A tryptophan lies among the helices and loops of the site studied here, on a 4'-phosphopantetheinyl transferase domain-containing protein from unclassified Bdellovibrionales. The binder is a nanobody, numbered sequentially rather than by an antibody scheme. All structures, and every verdict on whether a substitution changes binding, come from computation, not measurement.

Target: MIYKIFSGNAPIPTDILKQFTSSVRAQSYYYSRMALLECLQSMDQPGELTDLNIINHHHLEKFPNFLVSLSHTQNVGAGVIAATKECQSIGMDIEFCTRLIDPKTSKFFKTLHDQEHGGDNLLWLWVKKEASFKALSSTILNKTLVLTDIWIRGDEFGLIKNPQTLGKIILNEENVLGQKLLVAIALLF

Starting nanobody, the first template: QVQLVESGGGLVQAGGSLRLACIASGRTLDIELTAWFRQAPGKEREFVAAIGLEYGPRYYGESVKGRFTISRDNAKNTVYLQMNRLKPEDTAVYFCAASDSDDALELKPSTFQFWGQGTQVTVSS

Computed backbone of the complex, before any changes:
Amino acid sequence: MIYKIFSGNAPIPTDILKQFTSSVRAQSYYYSRMALLECLQSMDQPGELTDLNIINHHHLEKFPNFLVSLSHTQNVGAGVIAATKECQSIGMDIEFCTRLIDPKTSKFFKTLHDQEHGGDNLLWLWVKKEASFKALSSTILNKTLVLTDIWIRGDEFGLIKNPQTLGKIILNEENVLGQKLLVAIALLF
Amino acid sequence: QVQLVESGGGLVQAGGSLRLACIASGRTLDIELTAWFRQAPGKEREFVAAIGLEYGPRYYGESVKGRFTISRDNAKNTVYLQMNRLKPEDTAVYFCAASDSDDALELKPSTFQFWGQGTQVTVSS
Repeated sequence: MIYKIFSGNAPIPTDILKQFTSSVRAQSYYYSRMALLECLQSMDQPGELTDLNIINHHHLEKFPNFLVSLSHTQNVGAGVIAATKECQSIGMDIEFCTRLIDPKTSKFFKTLHDQEHGGDNLLWLWVKKEASFKALSSTILNKTLVLTDIWIRGDEFGLIKNPQTLGKIILNEENVLGQKLLVAIALLF
Repeated sequence: QVQLVESGGGLVQAGGSLRLACIASGRTLDIELTAWFRQAPGKEREFVAAIGLEYGPRYYGESVKGRFTISRDNAKNTVYLQMNRLKPEDTAVYFCAASDSDDALELKPSTFQFWGQGTQVTVSS
């Protein structure tokens, strides 16, 4: 498993910019895919942006033995690649540690089944839930799956209907643009 | 520019079902989050459901969770709202809305840039 963070002020290519009227969407699209290209290069798999067509929710069309997940936040993109032999699925989410979560929003993701060590940091719970959902949604064709159907207990996750642990979460911190960035990666086994 | 067109509204008896569709056209790559809101007479717009990009999570208002399902068909640039076990309290104009950023996860009308014209749903007792 390898992940990369792409950030900075690199100009977005004109052929990408012309596909959008929103600069926010153009940047998130480009930066997250540049992060995936860096993952491929680190794996000695040269590629171009046109090689990054994602199929079946988590596979690169041209690299069917790779599981992928993308995430972005303000001025930052991220991508992760794992081999299909390492896990069933993978999910990724990133957020700056300075992001404020409105407590009223917690009803969309926090439940009584969640058990966090070290306090009530809603942002950490949020990124773990988002990563876990992405990992689960690619293998579970549940039309009604929502964040509140997932329990988080430390670095483990599963479904509320089943007490069995379904996967593990890797939580890292990165320094990006002079700020701390949370990186959550959920591995479904 | 993104355009959103709703369809599927109408009159239905309590306990019945309806399926709303929101068809997006134009620069649909600008969309990161699509949502349904509703507005009953004399009330403010209420969040109903939202769906993110492909593989993104789904969100439901408490009053509709378990009864409504949001889904996406990317080949048709369409987001659906399946409404089951409808109640008279579900009577409202239903609006499709879209945002170019998931930073709008407060799920408030003010954080969405693109809106449809709305479709009336009436649930009779």

Round 1 makes D100L and D103S in CDR3. Binder D100 hydrogen-bonds to target S22, while D103 only grazes target R99. The pair is predicted to impair binding. L100 merely brushes target R25, S103 has no steady partner, and binder D30 stops packing on S22. Leucine's inability to hydrogen-bond through its side chain is a plausible cause.

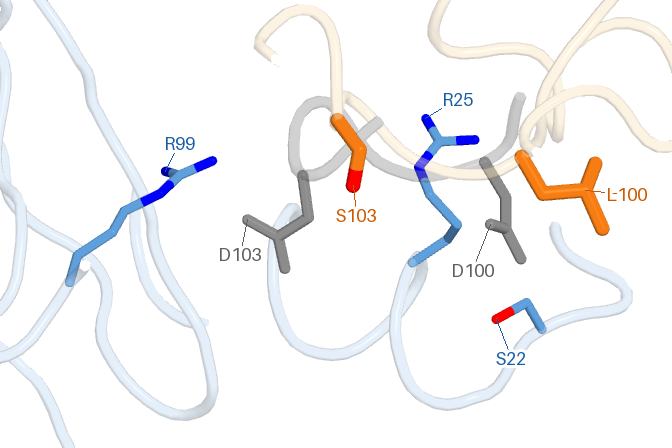
D100L and D103S near target S22, R25 and R99, with old side chains gray, new ones orange and target residues blue. Throughout, dashed lines are the polar contacts of just the one model drawn; the text counts only contacts that most of the models share.

Round 2 combines I31L in CDR1, where isoleucine skims target R25, with S110E in CDR3, where serine has no lasting contact. Predicted binding is reduced. Neither new residue engages the target, but binder D100 leaves target S22 and binder D102 nears the like-charged target E95, suggesting an indirect effect on CDR3.

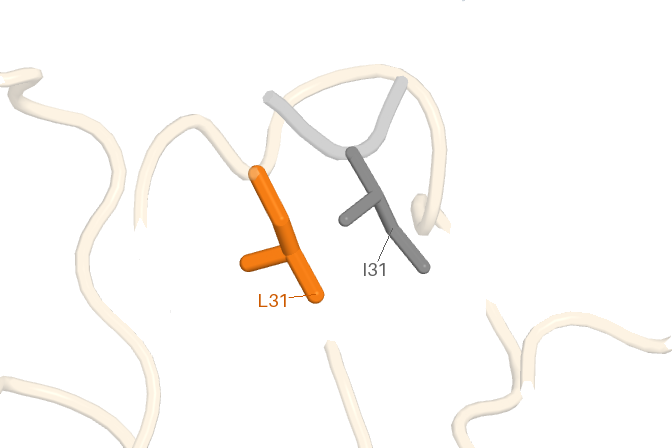
I31L, with no target residue close enough to draw.

Round 3 tries E32R in CDR1. The glutamate packs on target R25 and hydrogen-bonds to target H72. The substitution is predicted to be deleterious. Arginine still lies against R25, now with like charge, and the H72 bond is gone. Binder L105 gains contacts while L29 loses target F20, so the cost may not be purely local.

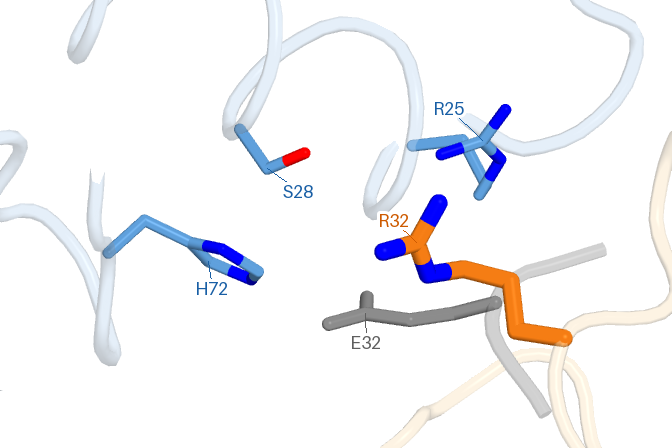
E32R with target R25, S28 and H72.

Round 4 makes E54N in CDR2, at a glutamate that scarcely reaches target H57. Predicted binding is unchanged, and the template stays. Asparagine is just as peripheral, so the charge seems to matter little.

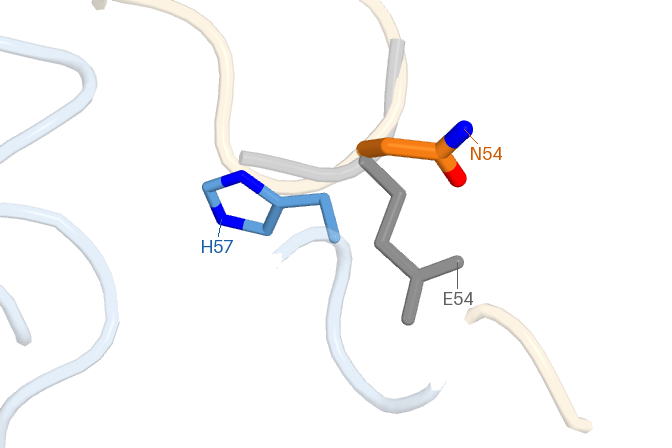
E54N beside target H57.

Round 5 pairs L53I in CDR2, where leucine grazes target R25, with S110E at the noncontacting serine. The pair is predicted to be neutral and is not kept. I53 brushes R25 as before and E110 finds no partner. This hints that I31L was the liability in round 2, though it is never tested alone.

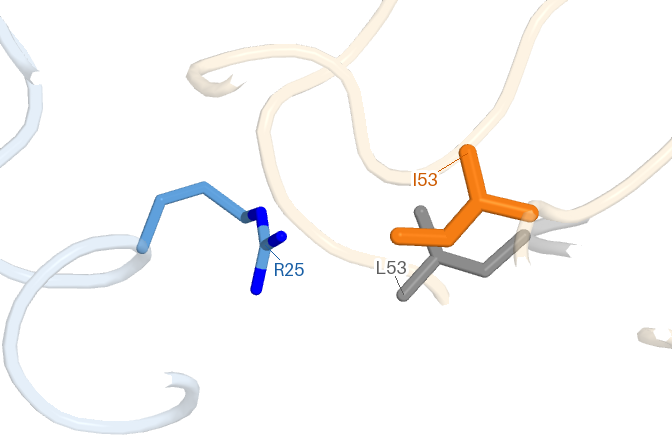
L53I beside target R25.

Round 6 makes D30Q in CDR1. The aspartate lies along target F20, T21 and S22, hydrogen-bonding to T21 and to the backbone of T21 and S22. The change is expected to hurt binding. Glutamine keeps a bond to T21 but loses the backbone bonds, and binder D100 parts from S22. The longer side chain probably overshoots this loop.

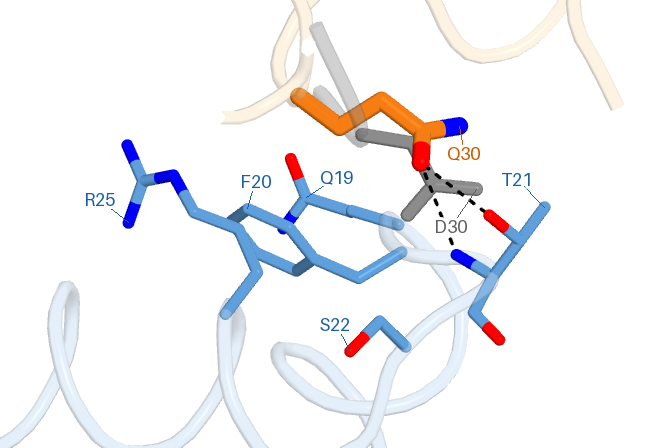
D30Q with target Q19, F20, T21, S22 and R25.

Round 7 introduces P57T in CDR2, where proline rests on target E130, F133 and L147. It is predicted to improve binding and enters the template. Threonine keeps F133 and L147, while its neighbors gain: the backbone of binder E54 bonds to target H57, Y55 reaches target K134, and Y59 reaches target W126. Releasing proline's backbone constraint may let the loop settle more closely.

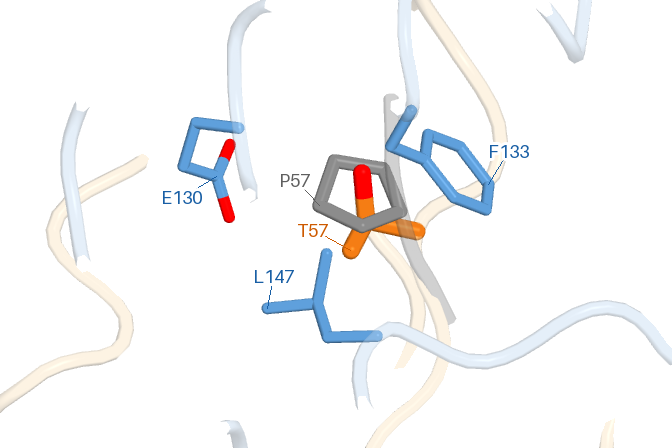
P57T with target E130, F133 and L147.

Round 8 combines D30N with L105P in CDR3. Binder D30 grips the backbone of target T21 and S22. Binder L105 packs on target R99, I101 and W126, and its backbone bonds to target T105. Predicted binding is reduced. N30 preserves the backbone bonds, but P105 keeps only W126, which binder Y59 now loses. Proline's missing amide hydrogen and shorter reach are likely factors, though the lost charge at 30 may also contribute.

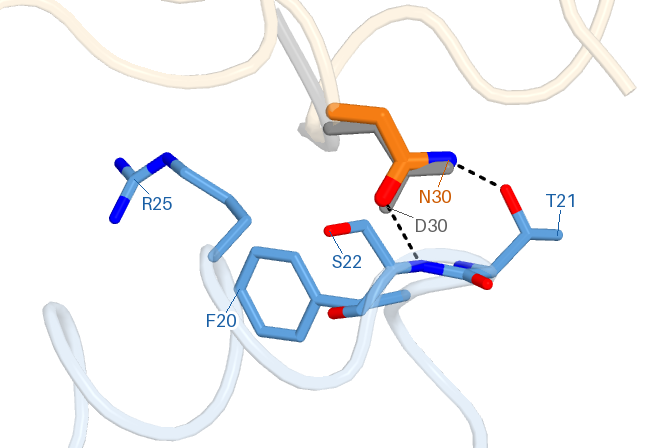
D30N with target F20, T21, S22 and R25.

Round 9 replaces the same aspartate, bonded to the target T21 and S22 backbone, with D30M. This is expected to reduce affinity sharply. Methionine only packs on S22, and binder L29, E32 and D100 lose contacts too. A nonpolar side chain cannot replace those hydrogen bonds, which appear to steady the surrounding interface.

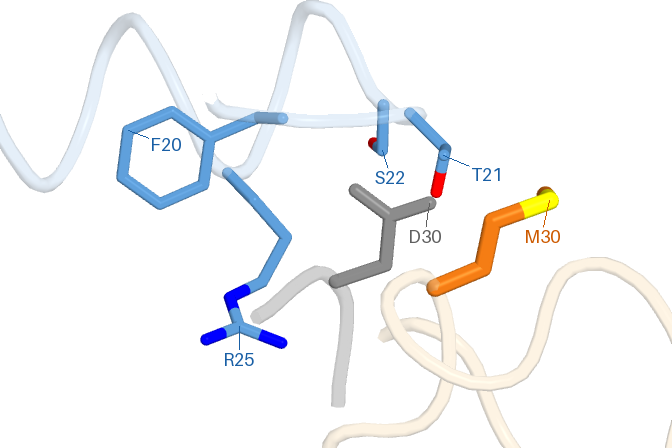
D30M with target F20, T21, S22 and R25.

Round 10 makes T57Y, at the threonine lying on target F133 and L147. It is predicted to be strongly deleterious. Tyrosine hydrogen-bonds to target E130 and K134 and keeps F133, but gives up L147. The added bonds do not explain the drop; the ring may be too bulky for a spot that accommodates proline and threonine.

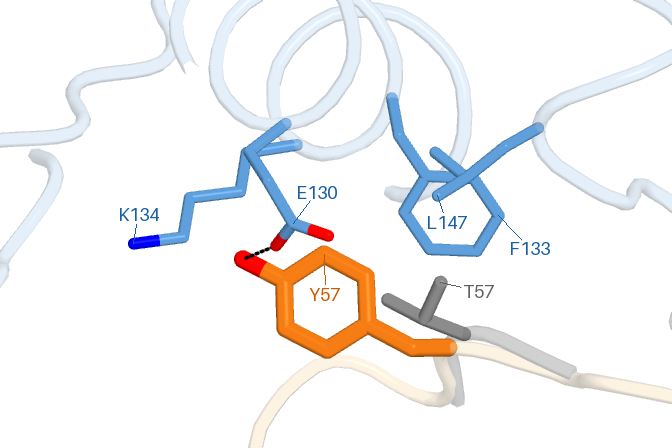
T57Y with target E130, F133, K134 and L147.

Round 11 tries Y55G in CDR2. The tyrosine packs on target H57 and K134 and bonds to the backbone of target L70. Removing it is predicted to impair binding. The glycine backbone bonds to target H57 and S137, but the ring's packing disappears, and binder L105 slips off target R99 and I101. Backbone bonds apparently cannot make up for the aromatic surface.

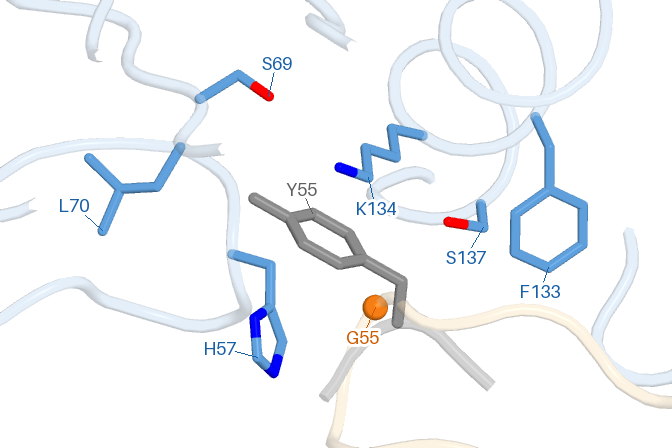
Y55G with target H57, S69, L70, F133, K134 and S137.

Round 12 joins G56I in CDR2, where glycine skims target F133, with L107W in CDR3, where leucine packs on target F108. The pair is expected to hurt binding. Both larger residues meet the same partners as before, while binder L105 loses target R99. The bulk seems to add little, and either substitution could be responsible.

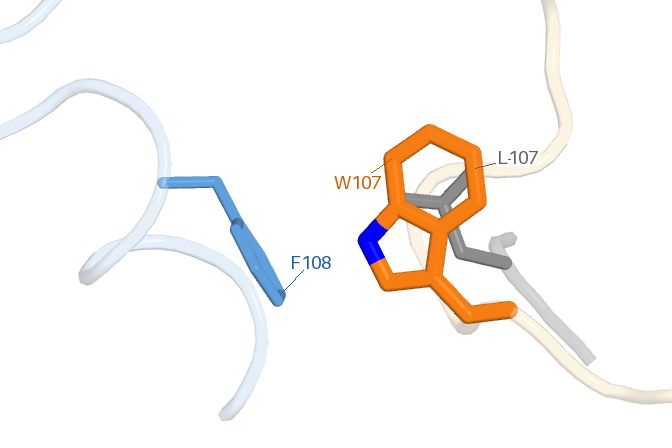
L107W beside target F108.

Round 13 makes Y59L in CDR2. This tyrosine spans target F108, W126 and L147 and hydrogen-bonds to target E130. Predicted binding is reduced. Leucine retains only F108, presumably because it lacks both the ring's reach and the hydroxyl.

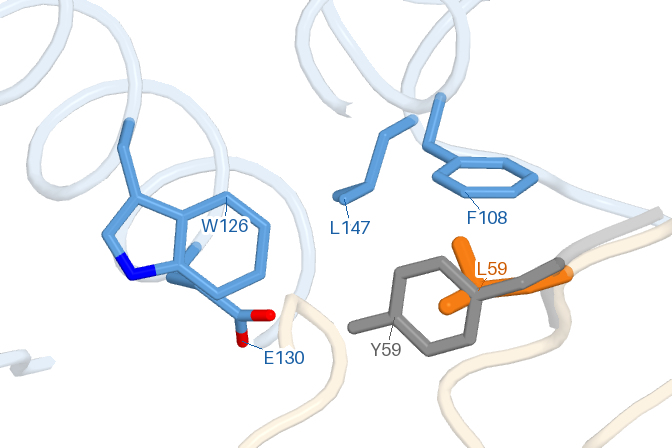
Y59L with target F108, W126, E130 and L147.

Round 14 combines R27N and E32R in CDR1. Binder R27 bonds to the backbone of target K18, and E32 contacts target R25 and H72. Together they are expected to enhance affinity, and both join the template. N27 packs on target T21, while R32 again sits against the like-charged R25. Since E32R alone fared worse on an earlier template, R27N or the changed context may account for the gain, but the contacts do not settle it.

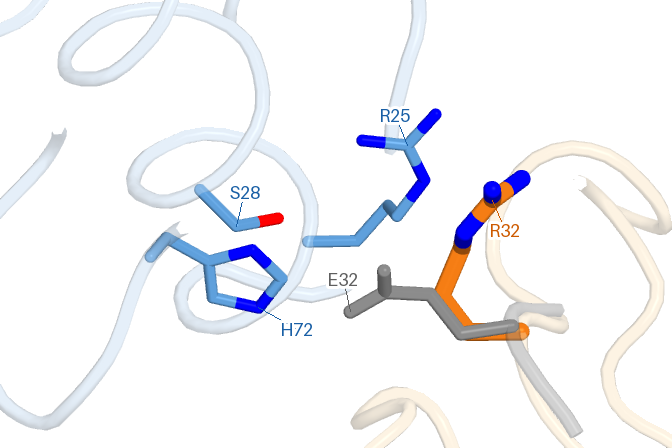
E32R with target R25, S28 and H72.

Round 15 makes Y55I and, in CDR3, A104F. The tyrosine now packs on target H57, F133 and K134, and the alanine just reaches target W126. The pair is predicted to impair binding severely. I55 keeps the same partners and F104 packs on W126, so the contacts offer no explanation. A poorer fit without the tyrosine ring would agree with round 11, but crowding by phenylalanine is also possible.

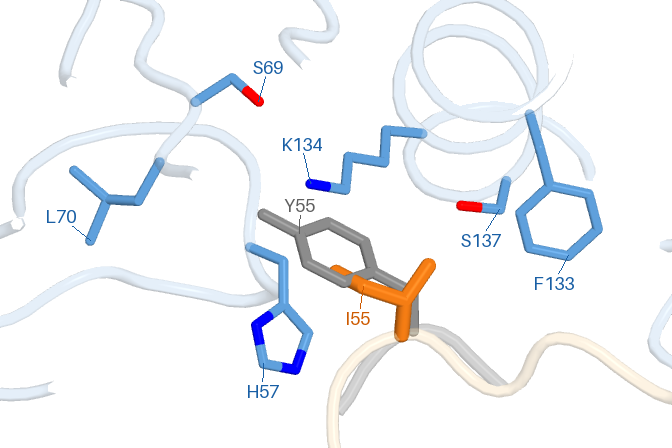
Y55I with target H57, S69, L70, F133, K134 and S137.

Round 16 introduces G52K in CDR2, where glycine has no steady target contact. It is predicted to be beneficial and is carried forward. Lysine forms a salt bridge with target E130. Its long, positive side chain reaches a carboxylate that glycine could not, which likely outweighs binder Y55 losing target F133.

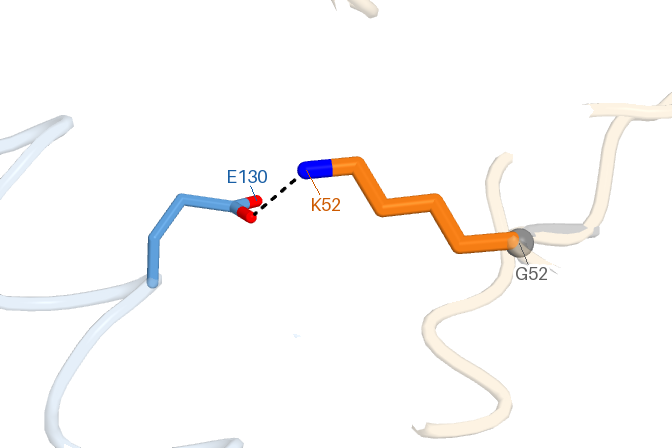
G52K with target E130.

Round 17 pairs N27Y with L105R. Binder N27 hydrogen-bonds to target T21, and L105 packs on target E95, R99, I101 and W126. Predicted binding is greatly reduced. Y27 still touches T21 but loses the bond. R105 keeps the packing and gains a backbone bond to target T105, yet brings positive charge beside R99. The lost bond, the repulsion or both could be at fault.

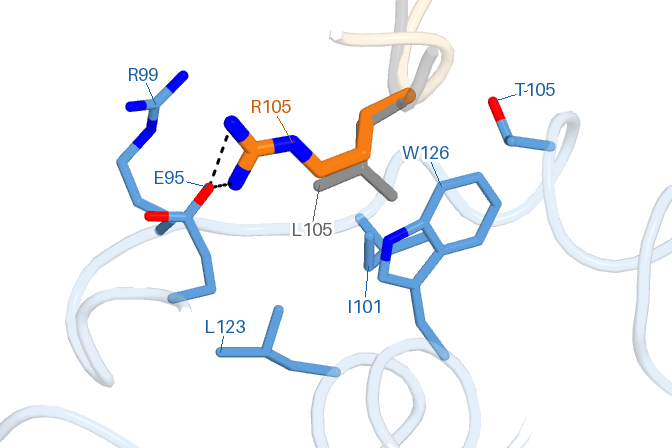
L105R with target E95, R99, I101, T105, L123 and W126.

The best design is the template from round 16, carrying R27N, E32R, G52K and P57T. It is predicted to bind far better than the start, and its interface is modelled with confidence.

Final sequence: QVQLVESGGGLVQAGGSLRLACIASGNTLDIRLTAWFRQAPGKEREFVAAIKLEYGTRYYGESVKGRFTISRDNAKNTVYLQMNRLKPEDTAVYFCAASDSDDALELKPSTFQFWGQGTQVTVSS

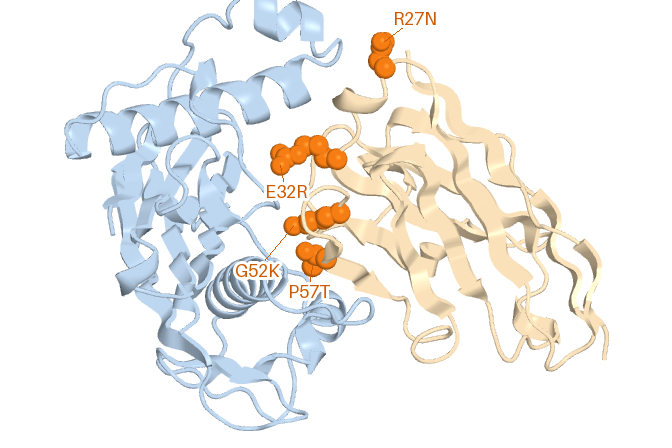
The final complex, with the target pale blue, the binder pale orange and side chains that differ from the start as orange spheres.

The predictions favor short polar side chains against the target's T21 and S22 loop: above all aspartate at binder position 30, supported by D100 and N27. Around target E130 and F133, they favor lysine at binder position 52 for the salt bridge and a compact threonine at 57. Tyrosines suit binder positions 55 and 59, the first covering target H57 and K134, the second spanning F108 and W126 while bonding to E130. In CDR3, leucines at 105 and 107 cover target I101, W126 and F108, although their replacements were tested only in pairs.

The predictions disfavor longer or nonpolar residues at binder position 30, a large ring at 57 and removal of either tyrosine. Less certainly, they argue against proline or positive charge at 105 and extra bulk at 56, 104 or 107. R32 is accepted in combination, but is not shown to help by itself.